Student: The target is an immunoglobulin V-set domain-containing protein from Toxicofera: MGLTADVSLAVATCLLSAEALRIVANPPNPRVGQSVSFSLQDFDYPYICFWSRGNKFNKGSMIFQVEAGRLVRTGGGFTGREHLGKDCAITINNLQASDSIDYNVIILDGKPFLNQRWRDTLIRLHVASEYQKDGSS

The starting binder is a nanobody: QVQLVESGGGLVQAGGSLRLSCVVSGSISSSYFVGWYRQAPGKQRELVAAILSTGTTNYVDSVKGRFTISKDNAKKTVYLQMNSLKPEDTADYFCNLAQWSDGFSIVWGQGTQVTVSS

In silico complex, binder last:
Amino acid sequence: MGLTADVSLAVATCLLSAEALRIVANPPNPRVGQSVSFSLQDFDYPYICFWSRGNKFNKGSMIFQVEAGRLVRTGGGFTGREHLGKDCAITINNLQASDSIDYNVIILDGKPFLNQRWRDTLIRLHVASEYQKDGSS
Amino acid sequence: QVQLVESGGGLVQAGGSLRLSCVVSGSISSSYFVGWYRQAPGKQRELVAAILSTGTTNYVDSVKGRFTISKDNAKKTVYLQMNSLKPEDTADYFCNLAQWSDGFSIVWGQGTQVTVSS
């Protein structure tokens, strides 16, 4: 029990230490007209970041290109309702039904000039209707 | 698909110079990142020099003043000029390119070995 359990735990700990990049939405279930913030989790340092609308990245879908913490440019996916936050976070204001899509992020993760690697992930956003709210008013 | 082929590595005496080349085959978009990384035995891979998409060049402190990254767009080649080489520069050197236009792609070369003898 002890030795075998210790070895199994050590292996599991090593595997868990290689966490996949994640996006967390706050709030997780926003409604039309509200805002949502996407924050990164399980990263070291997002030295370079790209956000895009949809599950494929291209200039027509790009929202933000960020390098060394600075906004470099926006792309065709930028609507003017998006704001860059700390650590490559992004806030989308005045949500619309058409915002109910996938959002892809790509980062060069790692402190400058040390153990950097490219990582990517996505989140599917569902923007809830306001019809229940309007109907009761 | 984009491919990277490094060359120019070898054995050199301390104080000597080498020029690494990274030839890029395939289409390069106008928006890309290119960097040279190195990995010594038993160590983690580290970024040595980079050209950001803005054209800015950056270097790890241990090579500033000795190494120069440059590119020749017509030849689709990225260079690392390494001067005043030291034994601690001994490593496998890798070229990395990331580009975004009609899709995002990240490509690594297979590497070229640099050995600096004392």

With each chain numbered sequentially, where is the site?

Tutor: It spans target strands, including I48, F50, Q65, E67, V72, R73 and W118, and target loops at K56 to K59 and F113 to Q116. Every structure and outcome here is computed rather than measured.

Student: What does the binder replacement S105G do?

Tutor: The modelled interaction is about the same as with the starting design, which remains the running best. Neither serine nor glycine at this CDR3 position makes steady contact with the target.

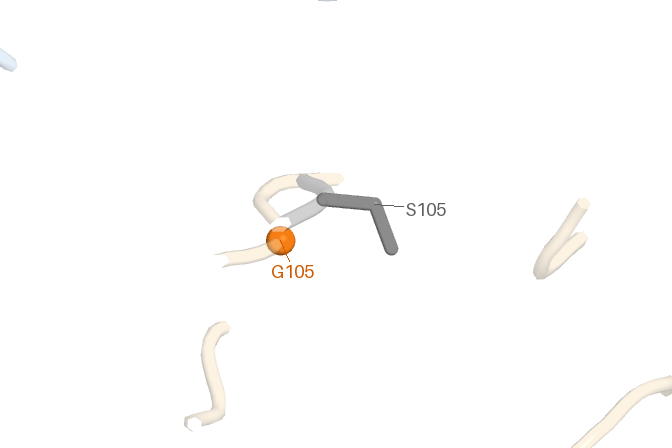
S105G has no target residue close enough to draw; close-ups show old side chains in gray, new ones in orange and target residues in blue. Throughout, dashed lines are the polar contacts of just the one model drawn; the text counts only contacts that most of the models share.

Student: And T54S+Q99Y+S105G?

Tutor: The modelled interaction gets much stronger, making this the running best. In CDR2, T54 packs against target V72, whereas S54 hydrogen-bonds to target E67. Positions 99 and 105 have no steady contacts before or after. The pose also shifts: binder Y32 meets target F50 and F57, and binder Y37 bonds to target Q116. No single replacement can take the credit.

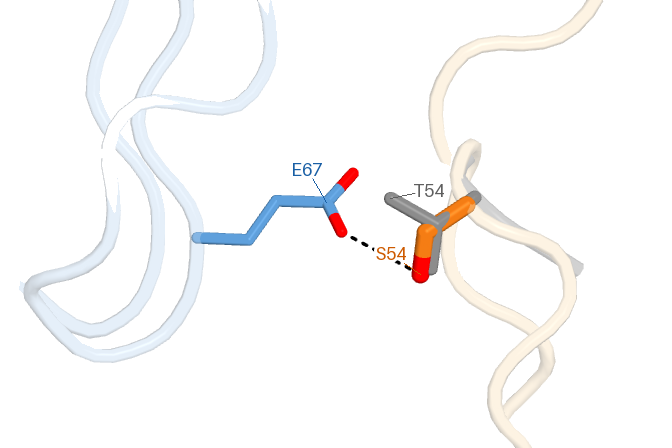
T54S beside target E67, with the old binder laid onto the new pose.

Student: What about S53G on top of that?

Tutor: It strengthens the modelled interaction and is carried forward. This CDR2 position gives up side-chain hydrogen bonds to target Q65 and E67 but keeps its backbone bond to E67, while binder S54 gains packing against target V72. Glycine may let the turn settle more comfortably against the strands.

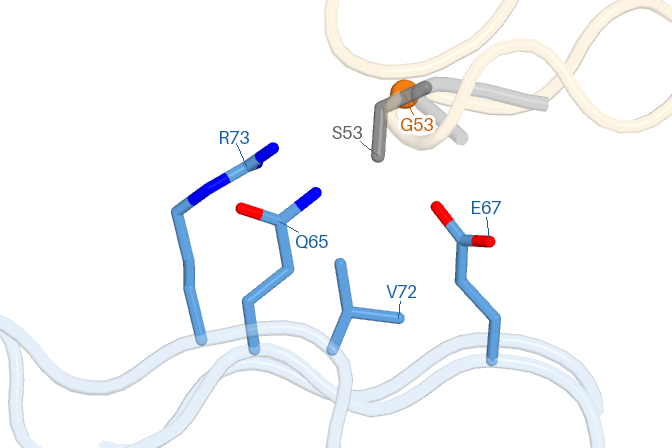
S53G with target Q65, E67, V72 and R73.

Student: How does S30T+G53S+F104I fare?

Tutor: The modelled interaction gets much weaker. In CDR1, position 30 loses its faint contact with target K59. S53 regains its side-chain bonds, and I104 in CDR3 keeps the phenylalanine's packing on target F50, F57 and I106, adding a backbone bond to F57. However, binder Y32 leaves F57 and binder S54 loses its backbone bond to target E67. Restoring serine at 53 plausibly explains part of the decline.

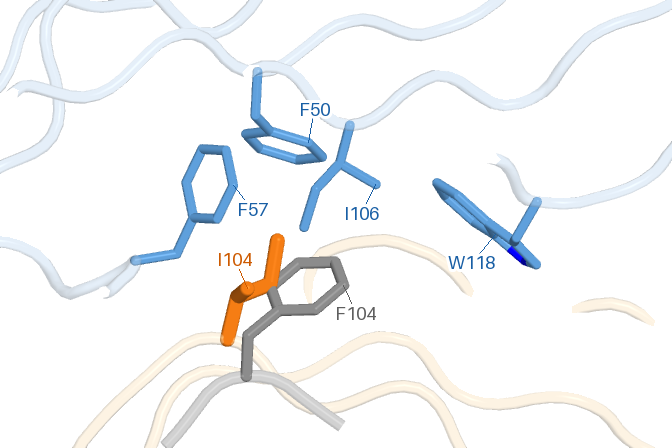
F104I with target F50, F57, I106 and W118.

Student: And S30E+V34K+W100E?

Tutor: This variant has a stronger modelled interaction and becomes the running best. E30 forms a salt bridge with target K59, which serine only grazes. In CDR3, W100 lies against target F57, N58 and K59; E100 keeps N58 and bonds to the K59 backbone. Position 34 in CDR1 makes no steady contact either way. Binder D102 also pairs with target K56. Acids seem to suit this lysine-bearing loop, though no replacement is isolated.

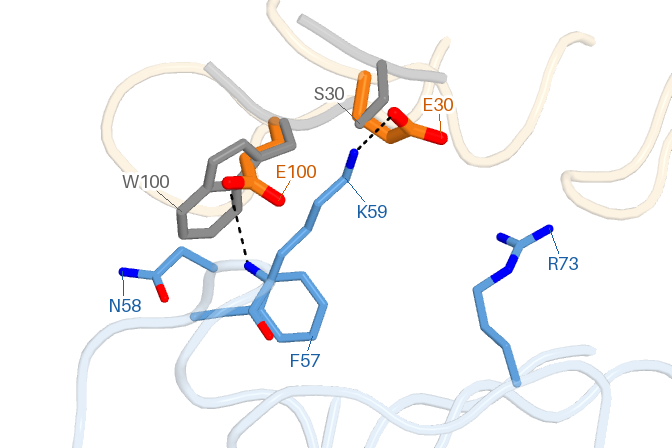
W100E and S30E with target F57, N58, K59 and R73, the old binder laid onto the new pose.

Student: What happens with S54N?

Tutor: The modelled interaction weakens. Asparagine still packs against target V72, but loses both of serine's hydrogen bonds to target E67, and binder G53 loses a backbone bond to target R73. The larger amide probably fits this turn less well than a short hydroxyl.

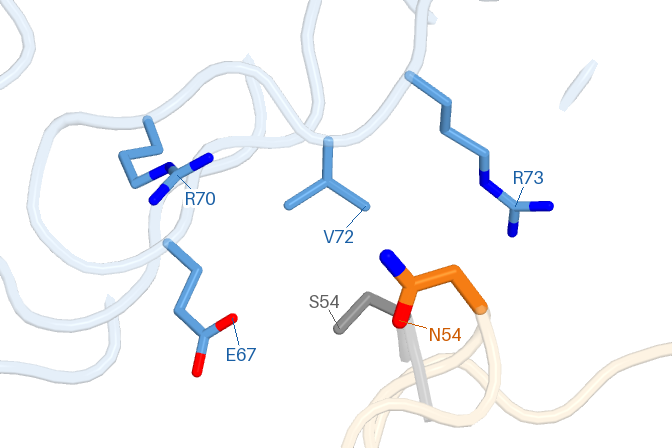
S54N with target E67, R70, V72 and R73.

Student: What about E30S+Y32I+T57I?

Tutor: The modelled interaction is much weaker than the running best's. S30 gives up the salt bridge to target K59. In CDR1, Y32 reaches both target F50 and F57, but I32 reaches only F50. Binder position 57, in CDR2, has no steady contact either way. The lost charge pair and reduced aromatic packing could both contribute.

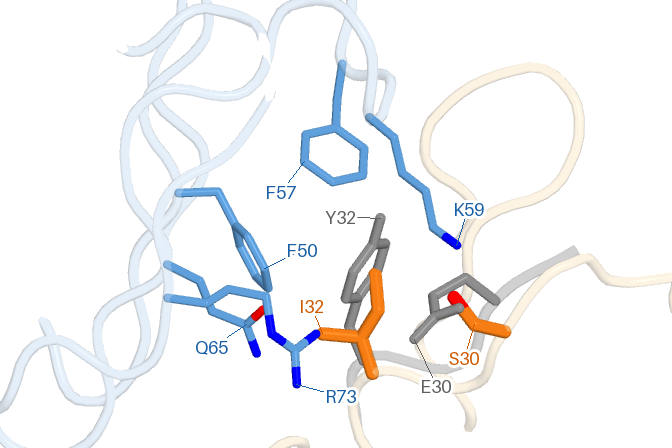
Y32I and E30S with target F50, F57, K59, Q65 and R73.

Student: And G53S+G103D+I106E?

Tutor: Together they weaken the modelled interaction. In CDR3, D103 packs against target K56 and bonds to the target F57 backbone, both of which glycine only brushes. Binder E106 packs on target W118, as isoleucine does. S53 bonds to target Q65 and E67 but loses the backbone bond to target R73. That fits a preference for glycine at 53, without clearing the other two.

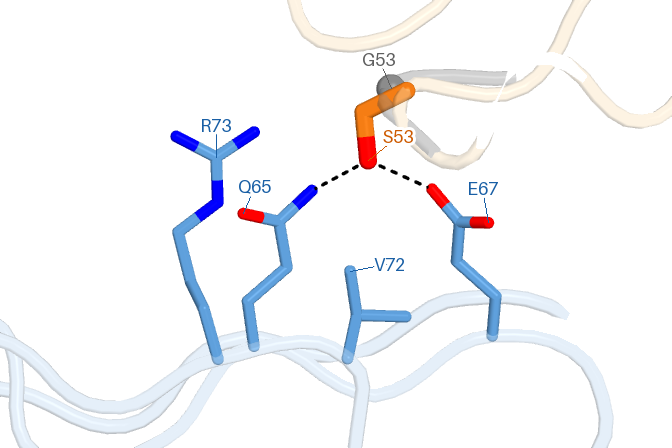
G53S with target Q65, E67, V72 and R73.

Student: How about L52Y+D102Q+G103T?

Tutor: The modelled interaction gets much weaker. In CDR2, Y52 adds target Y47 and I48 to leucine's contact with target E67. Q102 trades the salt bridge with target K56 for a backbone bond to target N58, and T103 bonds to the target F57 backbone. The pose shifts, and framework Y37 and R45 lose bonds to target Q116 and N115, respectively. The local gains may come at the framework's expense.

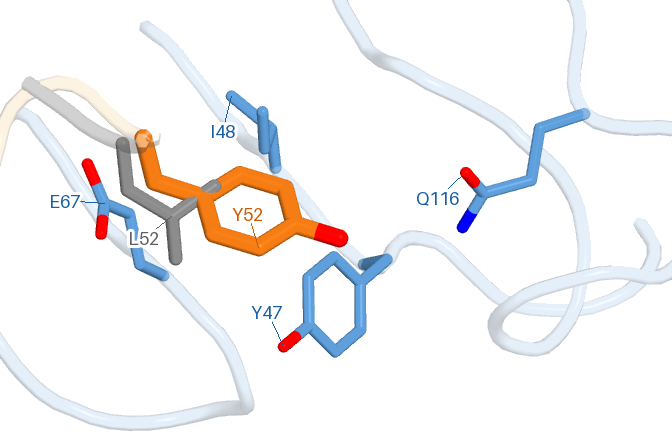
L52Y with target Y47, I48, E67 and Q116.

Student: What does Y32E do alone?

Tutor: It makes the modelled interaction much weaker. Glutamate still touches target F50 and F57, and adds salt bridges to target K59 and R73, while binder E30 loses its packing on K59. A carboxylate is probably a poor substitute for a ring against two phenylalanines, and it may compete with E30 for the lysine.

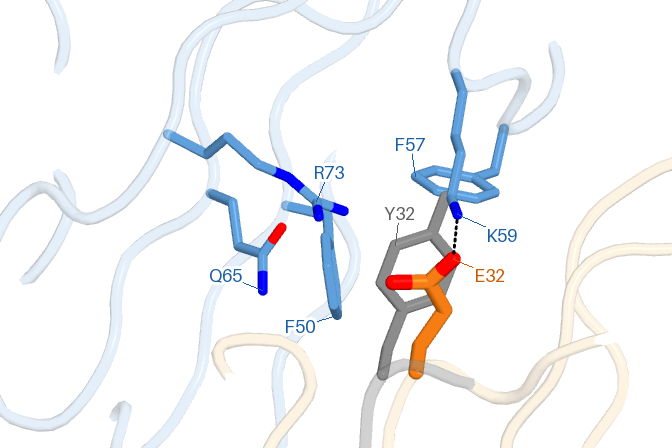
Y32E with target F50, F57, K59, Q65 and R73.

Student: And Y32K+G53A+Y59N?

Tutor: The modelled interaction is far weaker, and no pose is reliable enough to show the new contacts. The variant replaces the ring against target F50 and F57, the glycine bonded to target E67 and R73, and a CDR2 tyrosine that skims target F113. Earlier variants make the first two the likelier causes.

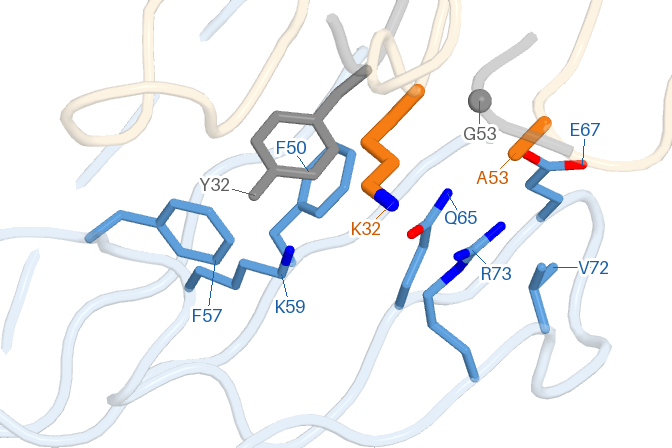
Y32K and G53A with target F50, F57, K59, Q65, E67, V72 and R73.

Student: What about S54Y?

Tutor: The modelled interaction gets weaker. Serine's bonds to target E67 and packing on target V72 give way to glancing contacts with those two and target R73. Tyrosine's hydroxyl presumably sits too far out to do the same job.

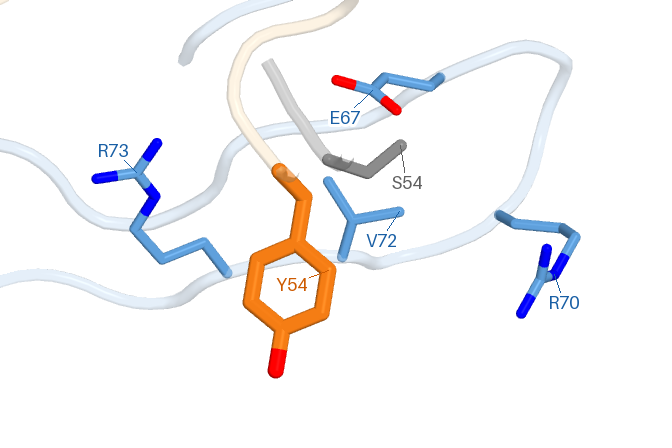
S54Y with target E67, R70, V72 and R73.

Student: And I106S?

Tutor: The modelled interaction is essentially unchanged, so the running best keeps isoleucine. Serine also rests against target W118, suggesting that this binder position does not need a large hydrophobic side chain.

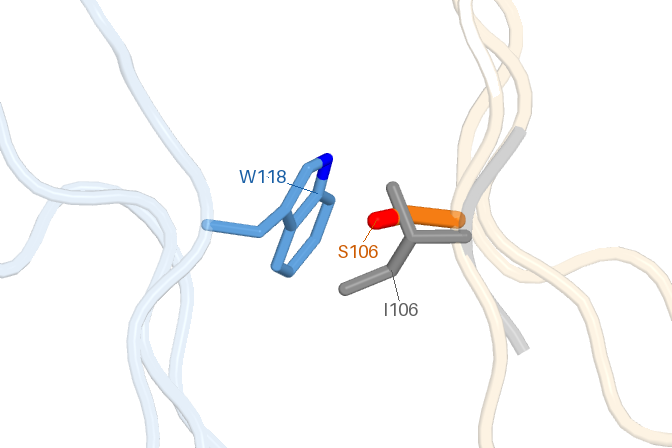
I106S beside target W118.

Student: How does Y32F+L52F+S54D do?

Tutor: It weakens the modelled interaction considerably. F32 keeps target F50 and F57 and adds target R73, while F52 adds target Y47 and I48. D54 forms a salt bridge with target R70, but replaces serine's bonds to target E67 with a nearby like charge. Repulsion is a plausible cause, although either phenylalanine may share the blame.

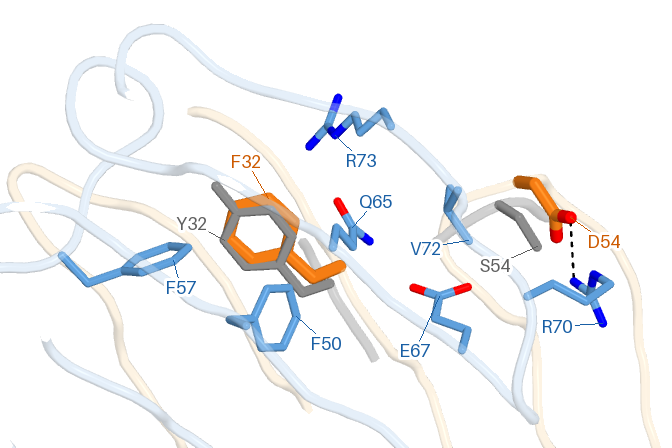
Y32F and S54D with target F50, F57, Q65, E67, R70, V72 and R73.

Student: What about N58Y+E100W+I106V?

Tutor: A much weaker modelled interaction results. Binder N58, in CDR2, hydrogen-bonds to target Y47, which tyrosine only grazes. W100 packs against target F50, F57 and N58 but loses the bond to the target K59 backbone, and binder Y32 leaves F57. V106 stays on target W118. The two lost bonds may matter, and tryptophan may displace Y32.

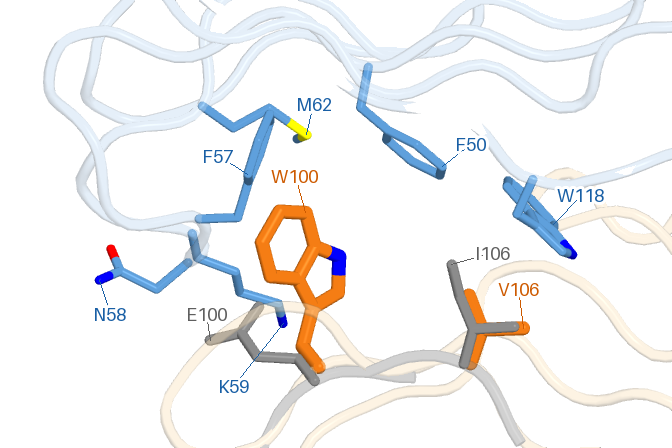
E100W and I106V with target F50, F57, N58, K59, M62 and W118.

Student: And N96M?

Tutor: The modelled interaction holds about level, and the running best stays. This CDR3 position exchanges a hydrogen bond to target W118 for packing against it. Binder Y37 loses its contacts with target Q116, so the new packing may offset some losses.

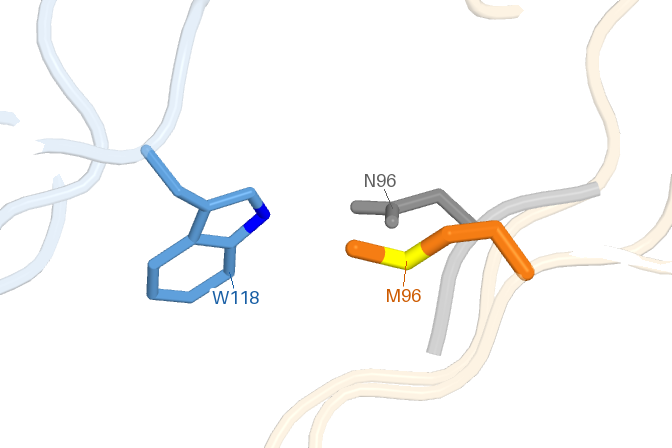
N96M beside target W118.

Student: Which design comes out best overall?

Tutor: The one carrying S30E+V34K+S53G+T54S+Q99Y+W100E+S105G. Its modelled interaction is much stronger than the starting design's, and its interface is confidently predicted.

Its sequence is: QVQLVESGGGLVQAGGSLRLSCVVSGSISESYFKGWYRQAPGKQRELVAAILGSGTTNYVDSVKGRFTISKDNAKKTVYLQMNSLKPEDTADYFCNLAYESDGFGIVWGQGTQVTVSS

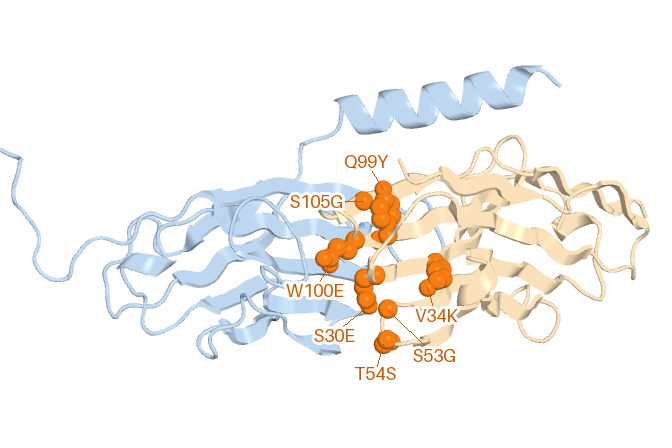
The final complex, with the target pale blue, the binder pale orange and side chains that differ from the start as orange spheres.

Student: So what does this target want from a binder?

Tutor: The predictions favor a compact CDR2 turn against target E67, V72 and R73, with glycine at binder 53 and serine at 54. Target F50 and F57 suit aromatic partners, here binder Y32 and F104. Around target K56 to K59, the favored design places acids at binder 30, 100 and 102, though their evidence comes from combined replacements.

Binder F33 covers target I48, L108 and W118, and framework Y37 and Q44 to L47 hold the target's F113 to Q116 loop, but none of these is varied. Binder 96 and 106 each tolerate a different kind of side chain against W118.

The predictions argue against serine at binder 53, larger side chains at 54 and glutamate at 32, and less certainly against rings at 52. Extra hydrogen bonds or salt bridges do not reliably strengthen the modelled interaction when they disturb the fit around them.